Engineer: The site on bacterial DNA polymerase III subunit theta mixes oily methionines and leucines with charged side chains. How does a nanobody cover such a surface without stranding charges away from water?

The target sequence is: MSESMKKPRMTQEEEDEIETLTKGLVMRDKMKLPKIDREVEQQRPARLRPWFRERLKFHRDAVRNS

The starting nanobody is: EVQLVESGGGLVQPGRSLTLSCAASGFPISGSFPGWYRQAPGKQRELVAAIHGDKAAYADSVKGRFTISRDNAKNSIYLQMNSLRPEDTALYYCAIEKLRRNGGGRRVLKLYWGQGTQVTVSS

The two are predicted to dock like this:
């Protein structure tokens, strides 16, 4: 049975990897490094790319609101 | 073959210091993006500190207490941990992000992990 339409099916390993990668991109922002968002997103399975974008936005927003 | 080997963990009292080391082999760390991560039981892995060139960034929970550094000649990354607290207890991982070109010329991000070193802060 699939999960809700807002969160795609993924393994715990896939979910953890997206969290790691998106938090890493936020740390790159803090250091003003060149963006590699596209490269990282394109490596995700297509079904997970919208979730990747959602998590990246979430973590970026959390830093901006601090 | 890429290997990351952490060392320097242990059991220490609150308020004390530890230095973690991560020796990298199989590629130069220059031009990469090294970081220290930690994971306590039942919690998500947390990016604690990262370094690129001369610039470093830290999680708010450790800023002012922890310092990341690197020595390109020794191909090593370090984490100086001062004023340790019980909540710093975790398995600490060295990790490195590196952009590589695949067979099609496209850049891909590869993430390398060490096996971890345990830090326990307890009175």
């Amino acid at each position: 049975m699939s999960e809700s339409m807002k969160k795609p099916r993924m393994t715990q390993e896939e979910e953890d990897e997206i969290e790691t990668l998106t938090k890493g991109l936020v740390m790159r922002d803090k250091m003003k490094l060149p963006k590699i968002d596209r490269e990282v997103e394109q490596q995700r399975p297509a079904r997970l790319r919208p979730w990747f974008r959602e998590r990246l936005k979430f973590h970026r927003d959390a830093v901006r609101n601090s | 073959e890429v290997q990351l080997v952490e060392s320097g963990g242990g059991l220490v009292q609150p308020g004390r210091s530890l230095t973690l080391s991560c020796a990298a082999s199989g590629f130069p760390i220059s031009g990469s993006f090294p970081g220290w991560y930690r994971q306590a039981p039942g919690k998500q892995r947390e990016l604690v500190a990262a370094i690129h060139g001369d610039k470093a960034a830290y999680a708010d929970s450790v800023k002012g207490r922890f310092t990341i550094s690197r020595d390109n000649a020794k191909n090593s990354i370090y984490l100086q941990m001062n004023s340790l607290r019980p909540e710093d207890t975790a398995l600490y991982y060295c990790a490195i992000e590196k952009l590589r070109r695949n067979g099609g010329g496209r850049r891909v991000l590869k993430l390398y992990w060490g096996q971890g070193t345990q830090v326990t802060v307890s009175s």

Analyst: Every structure and binding outcome here is a computer prediction, not a measurement. Each candidate is compared with the parent sequence, the best design so far. Numbering runs sequentially along each chain, with no antibody scheme.

Engineer: The binder's Ala57, in CDR2, rests against target Met27, Lys30 and Met31. How does A57G stack up against the parent sequence?

Analyst: Far behind it in predicted binding. No reliable pose emerges, so the methyl group may help seat this version of the loop.

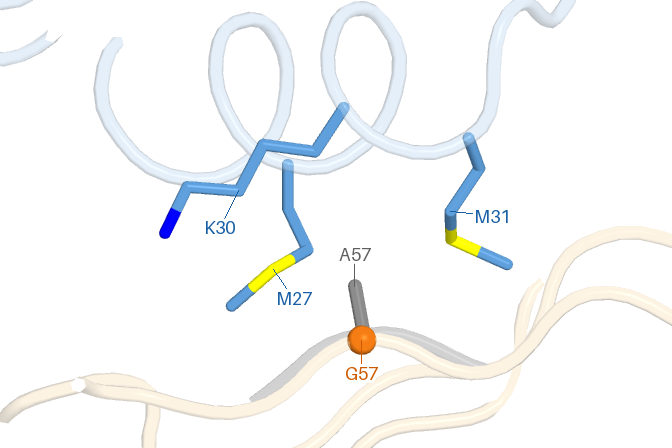
A57G laid onto the earlier pose near target Met27, Lys30 and Met31, with the old side chain gray, the new orange and target residues blue. Only one of the repeated predictions is pictured each time, with dashes for its possible hydrogen bonds; the description keeps to bonds found in a majority of the models.

Engineer: Next door, Tyr58 makes a backbone hydrogen bond to target Lys30. What is the net effect of Y58V?

Analyst: Essentially none is predicted, so Tyr58 stays. The bond survives and binder Asp60 gains a salt bridge to Lys30, suggesting the ring is dispensable.

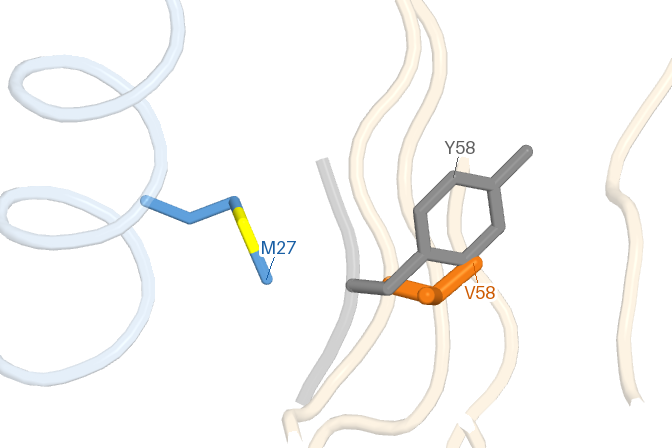
Y58V beside target Met27.

Engineer: His52, in CDR2, lies against target Leu33. How is binding affected by H52K?

Analyst: Negatively, by prediction. Lysine still meets Leu33, so the contacts don't explain the loss.

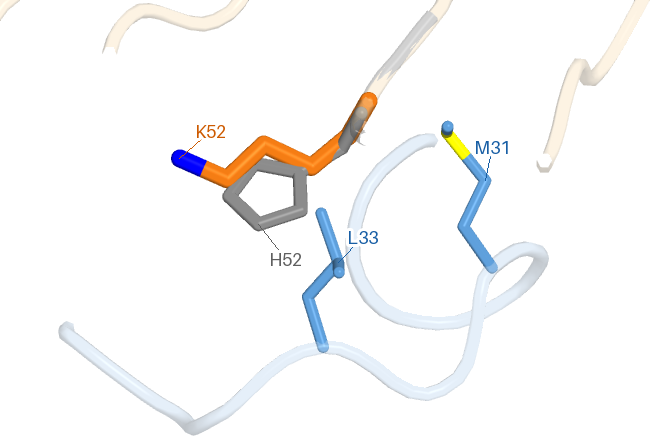
H52K with target Met31 and Leu33.

Engineer: Would Y58I, at the position backbone-bonded to target Lys30, make the nanobody bind any differently?

Analyst: Yes, more weakly in the model. Isoleucine loses that bond and only grazes target Met27. Valine also branches near the backbone and is tolerated, so branching alone is an unlikely cause.

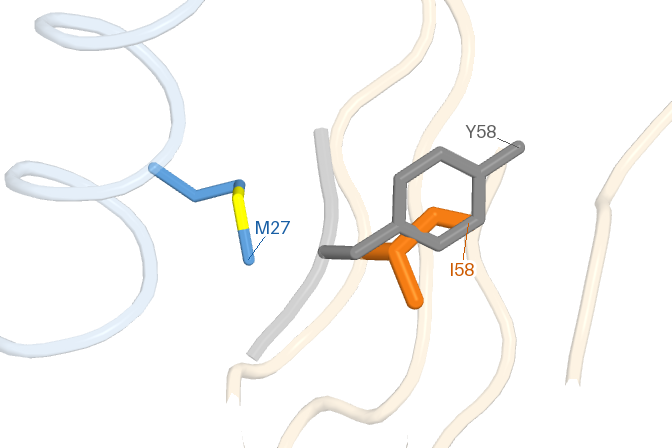
Y58I beside target Met27.

Engineer: After H52V replaces the histidine touching target Leu33, is binding more or less avid?

Analyst: Far less avid, the prediction suggests, with no dependable pose. Valine may be too short to reach Leu33 as histidine and lysine do.

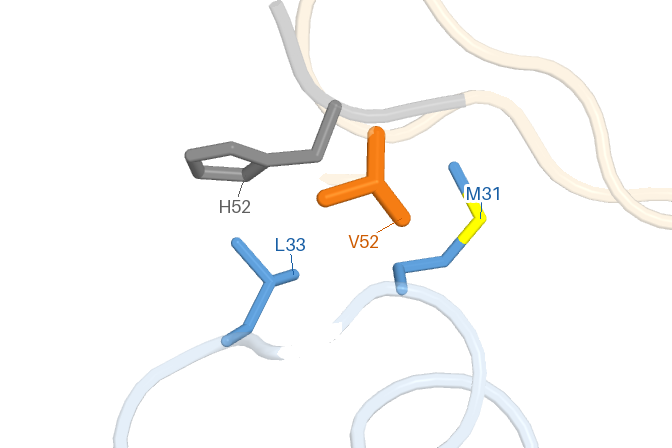
H52V with target Met31 and Leu33.

Engineer: A57S adds a hydroxyl to the alanine against target Met27, Lys30 and Met31. How does it compare?

Analyst: Far behind in computed binding, and the nanobody cannot be placed with confidence. A hydroxyl may be costly to bury beside methionines.

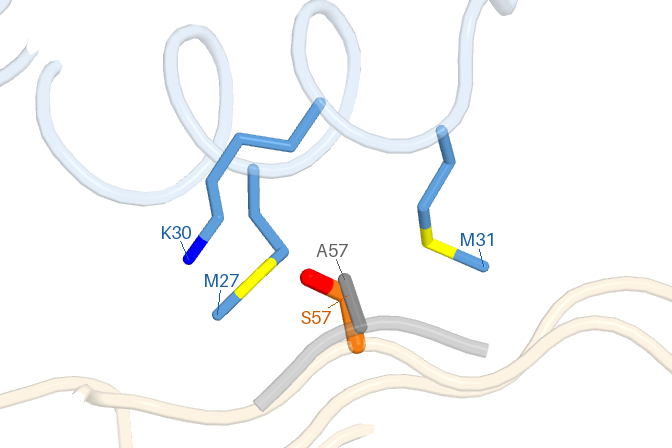
A57S with target Met27, Lys30 and Met31.

Engineer: Arg107, in CDR3, lies along target Glu39 and forms a salt bridge with it. What is the net effect of R107K?

Analyst: A predicted loss in binding. Lysine keeps the charge but scarcely reaches Glu39, so arginine's length and broad, flat tip probably matter.

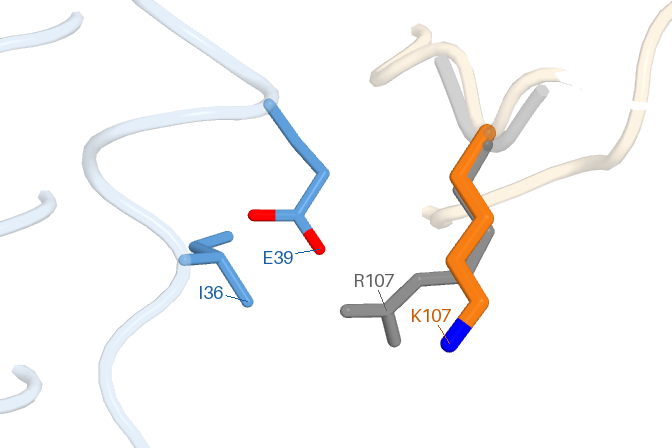
R107K with target Ile36 and Glu39.

Engineer: Phe33, in CDR1, nestles among target Arg28, Met31 and Leu33. How does F33K affect binding?

Analyst: Very negatively in the model, which settles on no trustworthy pose. Lysine likely sacrifices nonpolar packing while bringing a positive charge near Arg28.

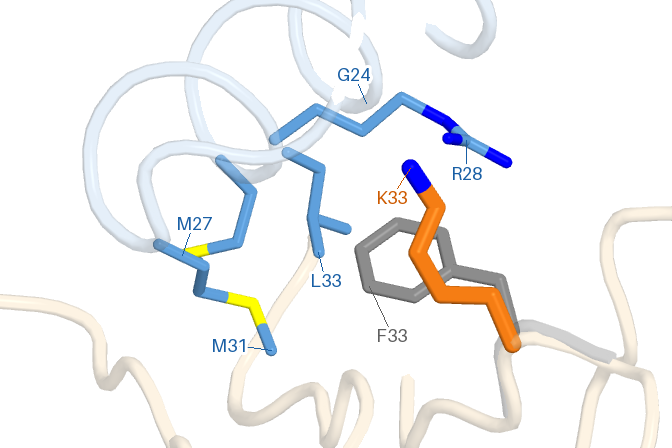
F33K laid onto the earlier pose, with target Gly24, Met27, Arg28, Met31 and Leu33.

Engineer: Y58D puts an acid where tyrosine has its backbone bond to target Lys30. Would that bind any differently?

Analyst: Yes, more strongly by prediction, and it becomes the parent sequence. The bond persists and binder Asp60 pairs with Lys30. Valine gives those same contacts without a gain, so the extra negative charge near that lysine is the likelier cause.

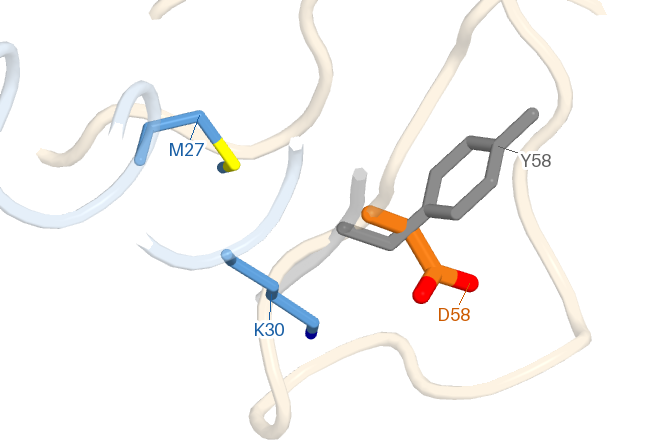
Y58D with target Met27 and Lys30.

Engineer: In this parent, Ala57 contacts target Lys30 and Met31. After A57G, is binding more or less avid?

Analyst: More avid, the model suggests, so Gly57 is carried forward. Glycine only brushes target Met27 and Met31, but binder Asp58 gains a salt bridge to Lys30, and binder Leu109 meets target Val40. Glycine may let the aspartate approach its partner, a benefit unavailable with Tyr58.

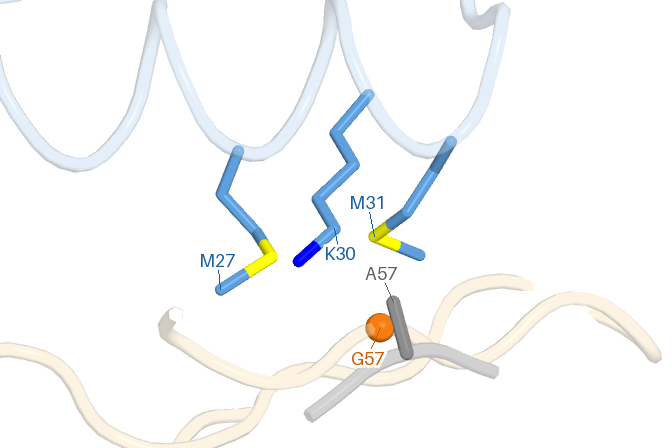
A57G with target Met27, Lys30 and Met31.

Engineer: F33E replaces the ring among target Arg28, Met31 and Leu33 with an acid. Where does that candidate stand?

Analyst: Behind the parent in predicted binding. Glutamate hardly touches Arg28, and the pose shifts. Binder Leu47 and His52 find new contacts, but Asp58 loses both links to target Lys30. The ring seems to hold the nanobody in register, which neither charge manages.

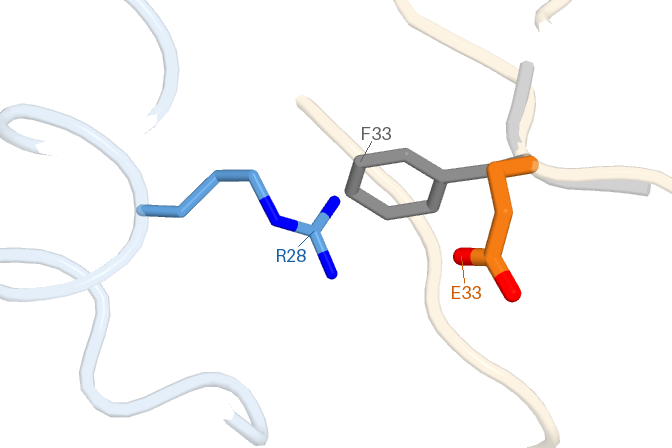
F33E near target Arg28, with the old binder laid onto the new pose.

Engineer: His52 still leans on target Leu33. What is the net effect of H52K in this parent?

Analyst: No real change is predicted, and histidine stays. Lysine keeps the Leu33 contact, while binder Leu109 leaves target Val40. Perhaps the remodelled CDR2 now cushions this mutation.

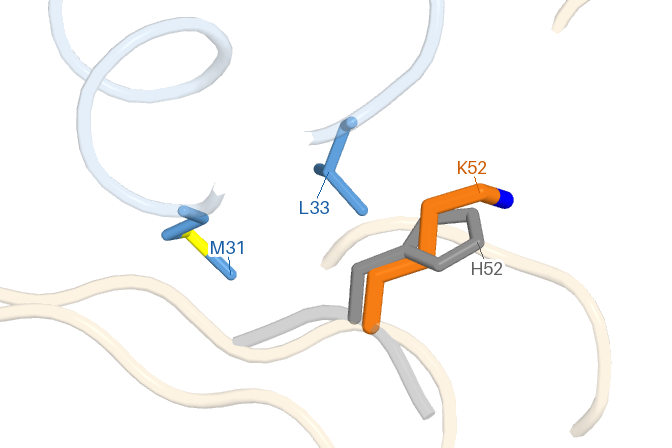
H52K with target Met31 and Leu33.

Engineer: Gly57 only skims target Met27 and Met31. How is binding affected by G57L?

Analyst: Negatively, as computed. Leucine presses against both methionines and target Lys30, but binder Asp58 loses its backbone bond and salt bridge to that lysine. The added bulk probably pushes the pair apart.

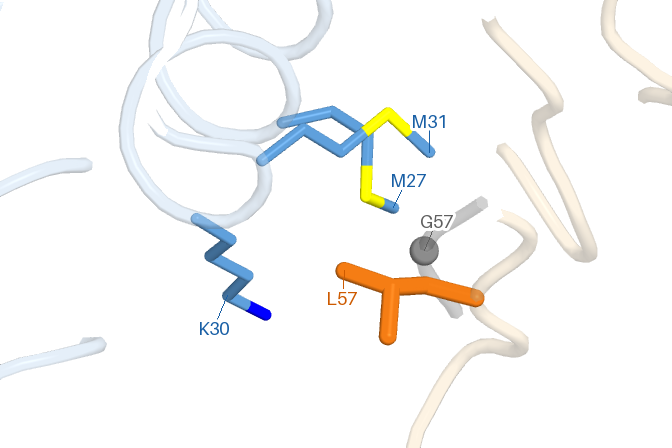
G57L with target Met27, Lys30 and Met31.

Engineer: Glu97, in CDR3, forms a salt bridge with target Arg28. Would the E97N candidate bind any differently?

Analyst: Yes, it is expected to bind more weakly. Asparagine holds no steady target contact, and binder Arg45 loses its backbone bond to target Lys23. A shorter, neutral side chain presumably cannot replace the charge pair.

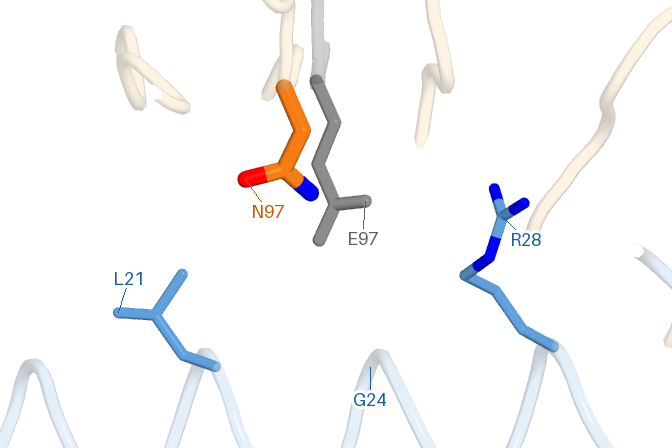
E97N with target Leu21, Gly24 and Arg28.

Engineer: Leu99, in CDR3, just grazes target Ile36. After L99F, is binding more or less avid?

Analyst: Far more avid, by prediction, and this becomes the parent sequence. Phenylalanine lies against target Ile36 and Glu39. Binder Phe33 extends onto target Gly24 and Met27, and binder Arg107 gains a backbone bond to target Gln43, though its neighbours Val108 and Leu109 lose packing. The larger ring plausibly fills a gap and improves the overall seating.

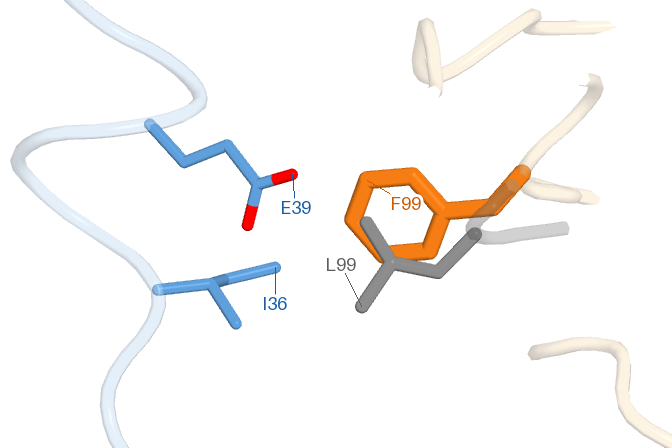
L99F with target Ile36 and Glu39.

Engineer: Leu109, also in CDR3, has a backbone hydrogen bond to target Gln43. How does L109W stack up?

Analyst: Far behind in modelled binding. Tryptophan contacts target Glu39 instead, while binder Phe33 loses target Gly24 and Met27, and binder Arg45 loses target Lys23. The bulky ring may lever the interface out of alignment.

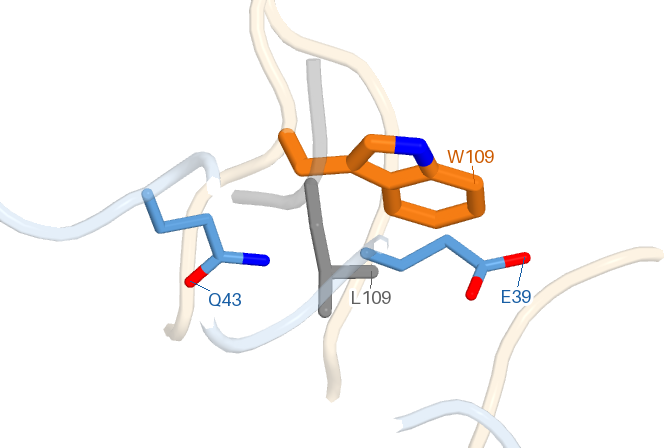
L109W near target Glu39 and Gln43, with the old binder laid onto the new pose.

Engineer: What is the net effect of G57Y, at the glycine that brushes target Met27 and Met31?

Analyst: A large predicted loss. Tyrosine covers both methionines and hydrogen-bonds to target Lys30, yet binder Asp58 loses its backbone bond there. As with leucine, added packing seems to come at the neighbour's expense.

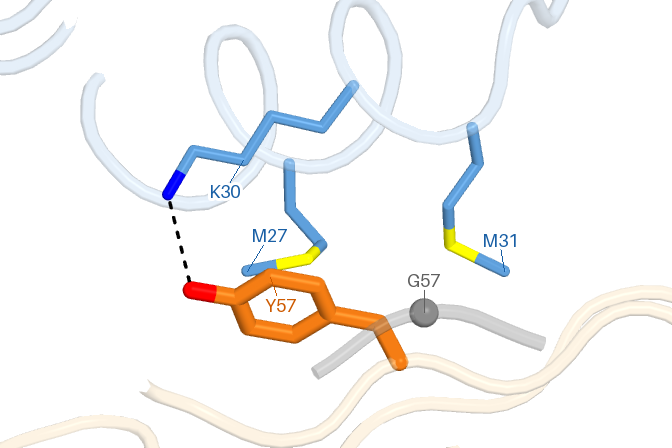
G57Y with target Met27, Lys30 and Met31.

Engineer: Leu111, in CDR3, sits against target Thr20. How does L111R affect binding?

Analyst: Negatively, in the prediction. Arginine keeps that contact and adds a salt bridge to target Glu17. However, binder Glu97 loses its bridge to target Arg28, and binder Phe33 packs less widely, which apparently outweighs the new pair.

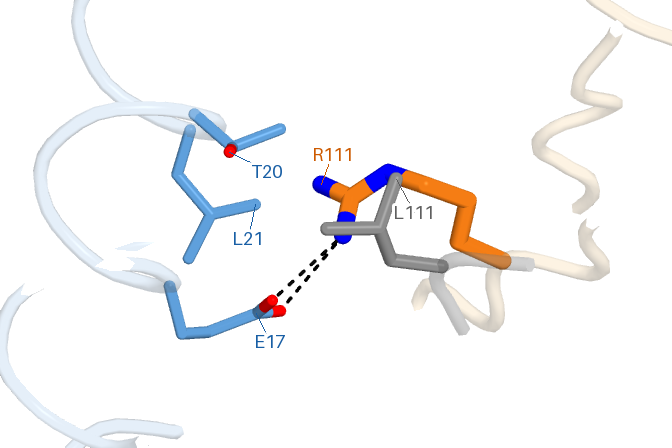
L111R with target Glu17, Thr20 and Leu21.

Engineer: Ala56, in CDR2, has only glancing contact with target Met31. Would A56S bind any differently?

Analyst: No, essentially no differently in the model, so alanine stays. Serine touches Met31 just as lightly, suggesting a peripheral position.

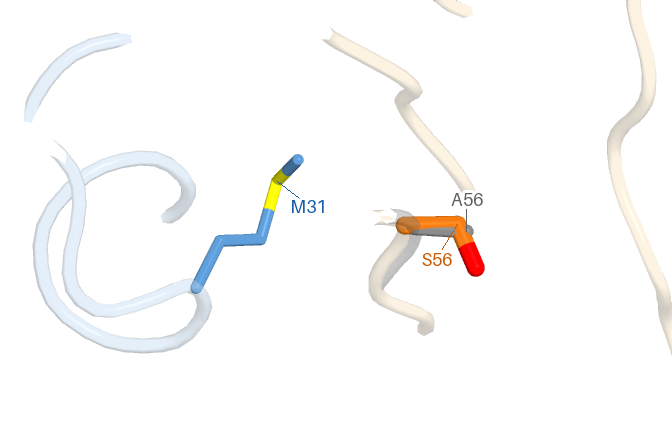
A56S beside target Met31.

Engineer: Which design comes out best overall?

Analyst: The one carrying A57G, Y58D and L99F. It is predicted to bind far better than the start, with a confidently modelled interface.

Its sequence is: EVQLVESGGGLVQPGRSLTLSCAASGFPISGSFPGWYRQAPGKQRELVAAIHGDKAGDADSVKGRFTISRDNAKNSIYLQMNSLRPEDTALYYCAIEKFRRNGGGRRVLKLYWGQGTQVTVSS

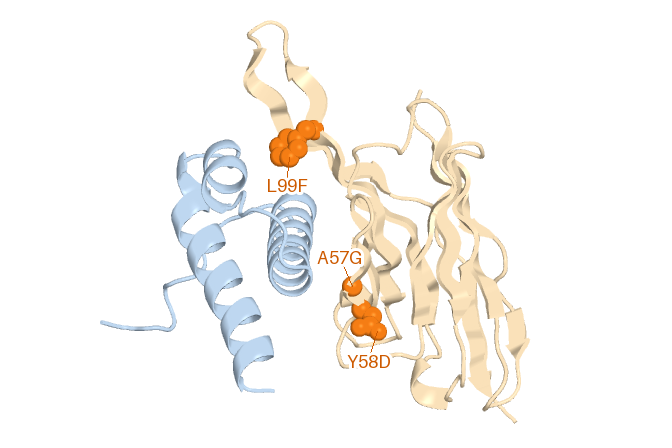
The whole final complex, with the target pale blue, the binder pale orange and side chains that differ from the start as orange spheres.

Engineer: So what does this target want from a binder?

Analyst: The predictions favor aromatic packing flanked by matched charges. Binder Phe33 covers the target patch around Met27, Met31 and Leu33, and binder Phe99 covers target Ile36 and Glu39. The binder's Asp58 and Asp60 pair with target Lys30, its Glu97 with target Arg28, and its Arg107, preferred over lysine, with target Glu39.

Glycine is favored at binder position 57, but only once Asp58 is present, and histidine is the safest choice at 52. The predictions disfavor charge at 33, bulk at 57, tryptophan at 109, and new contacts that displace established ones.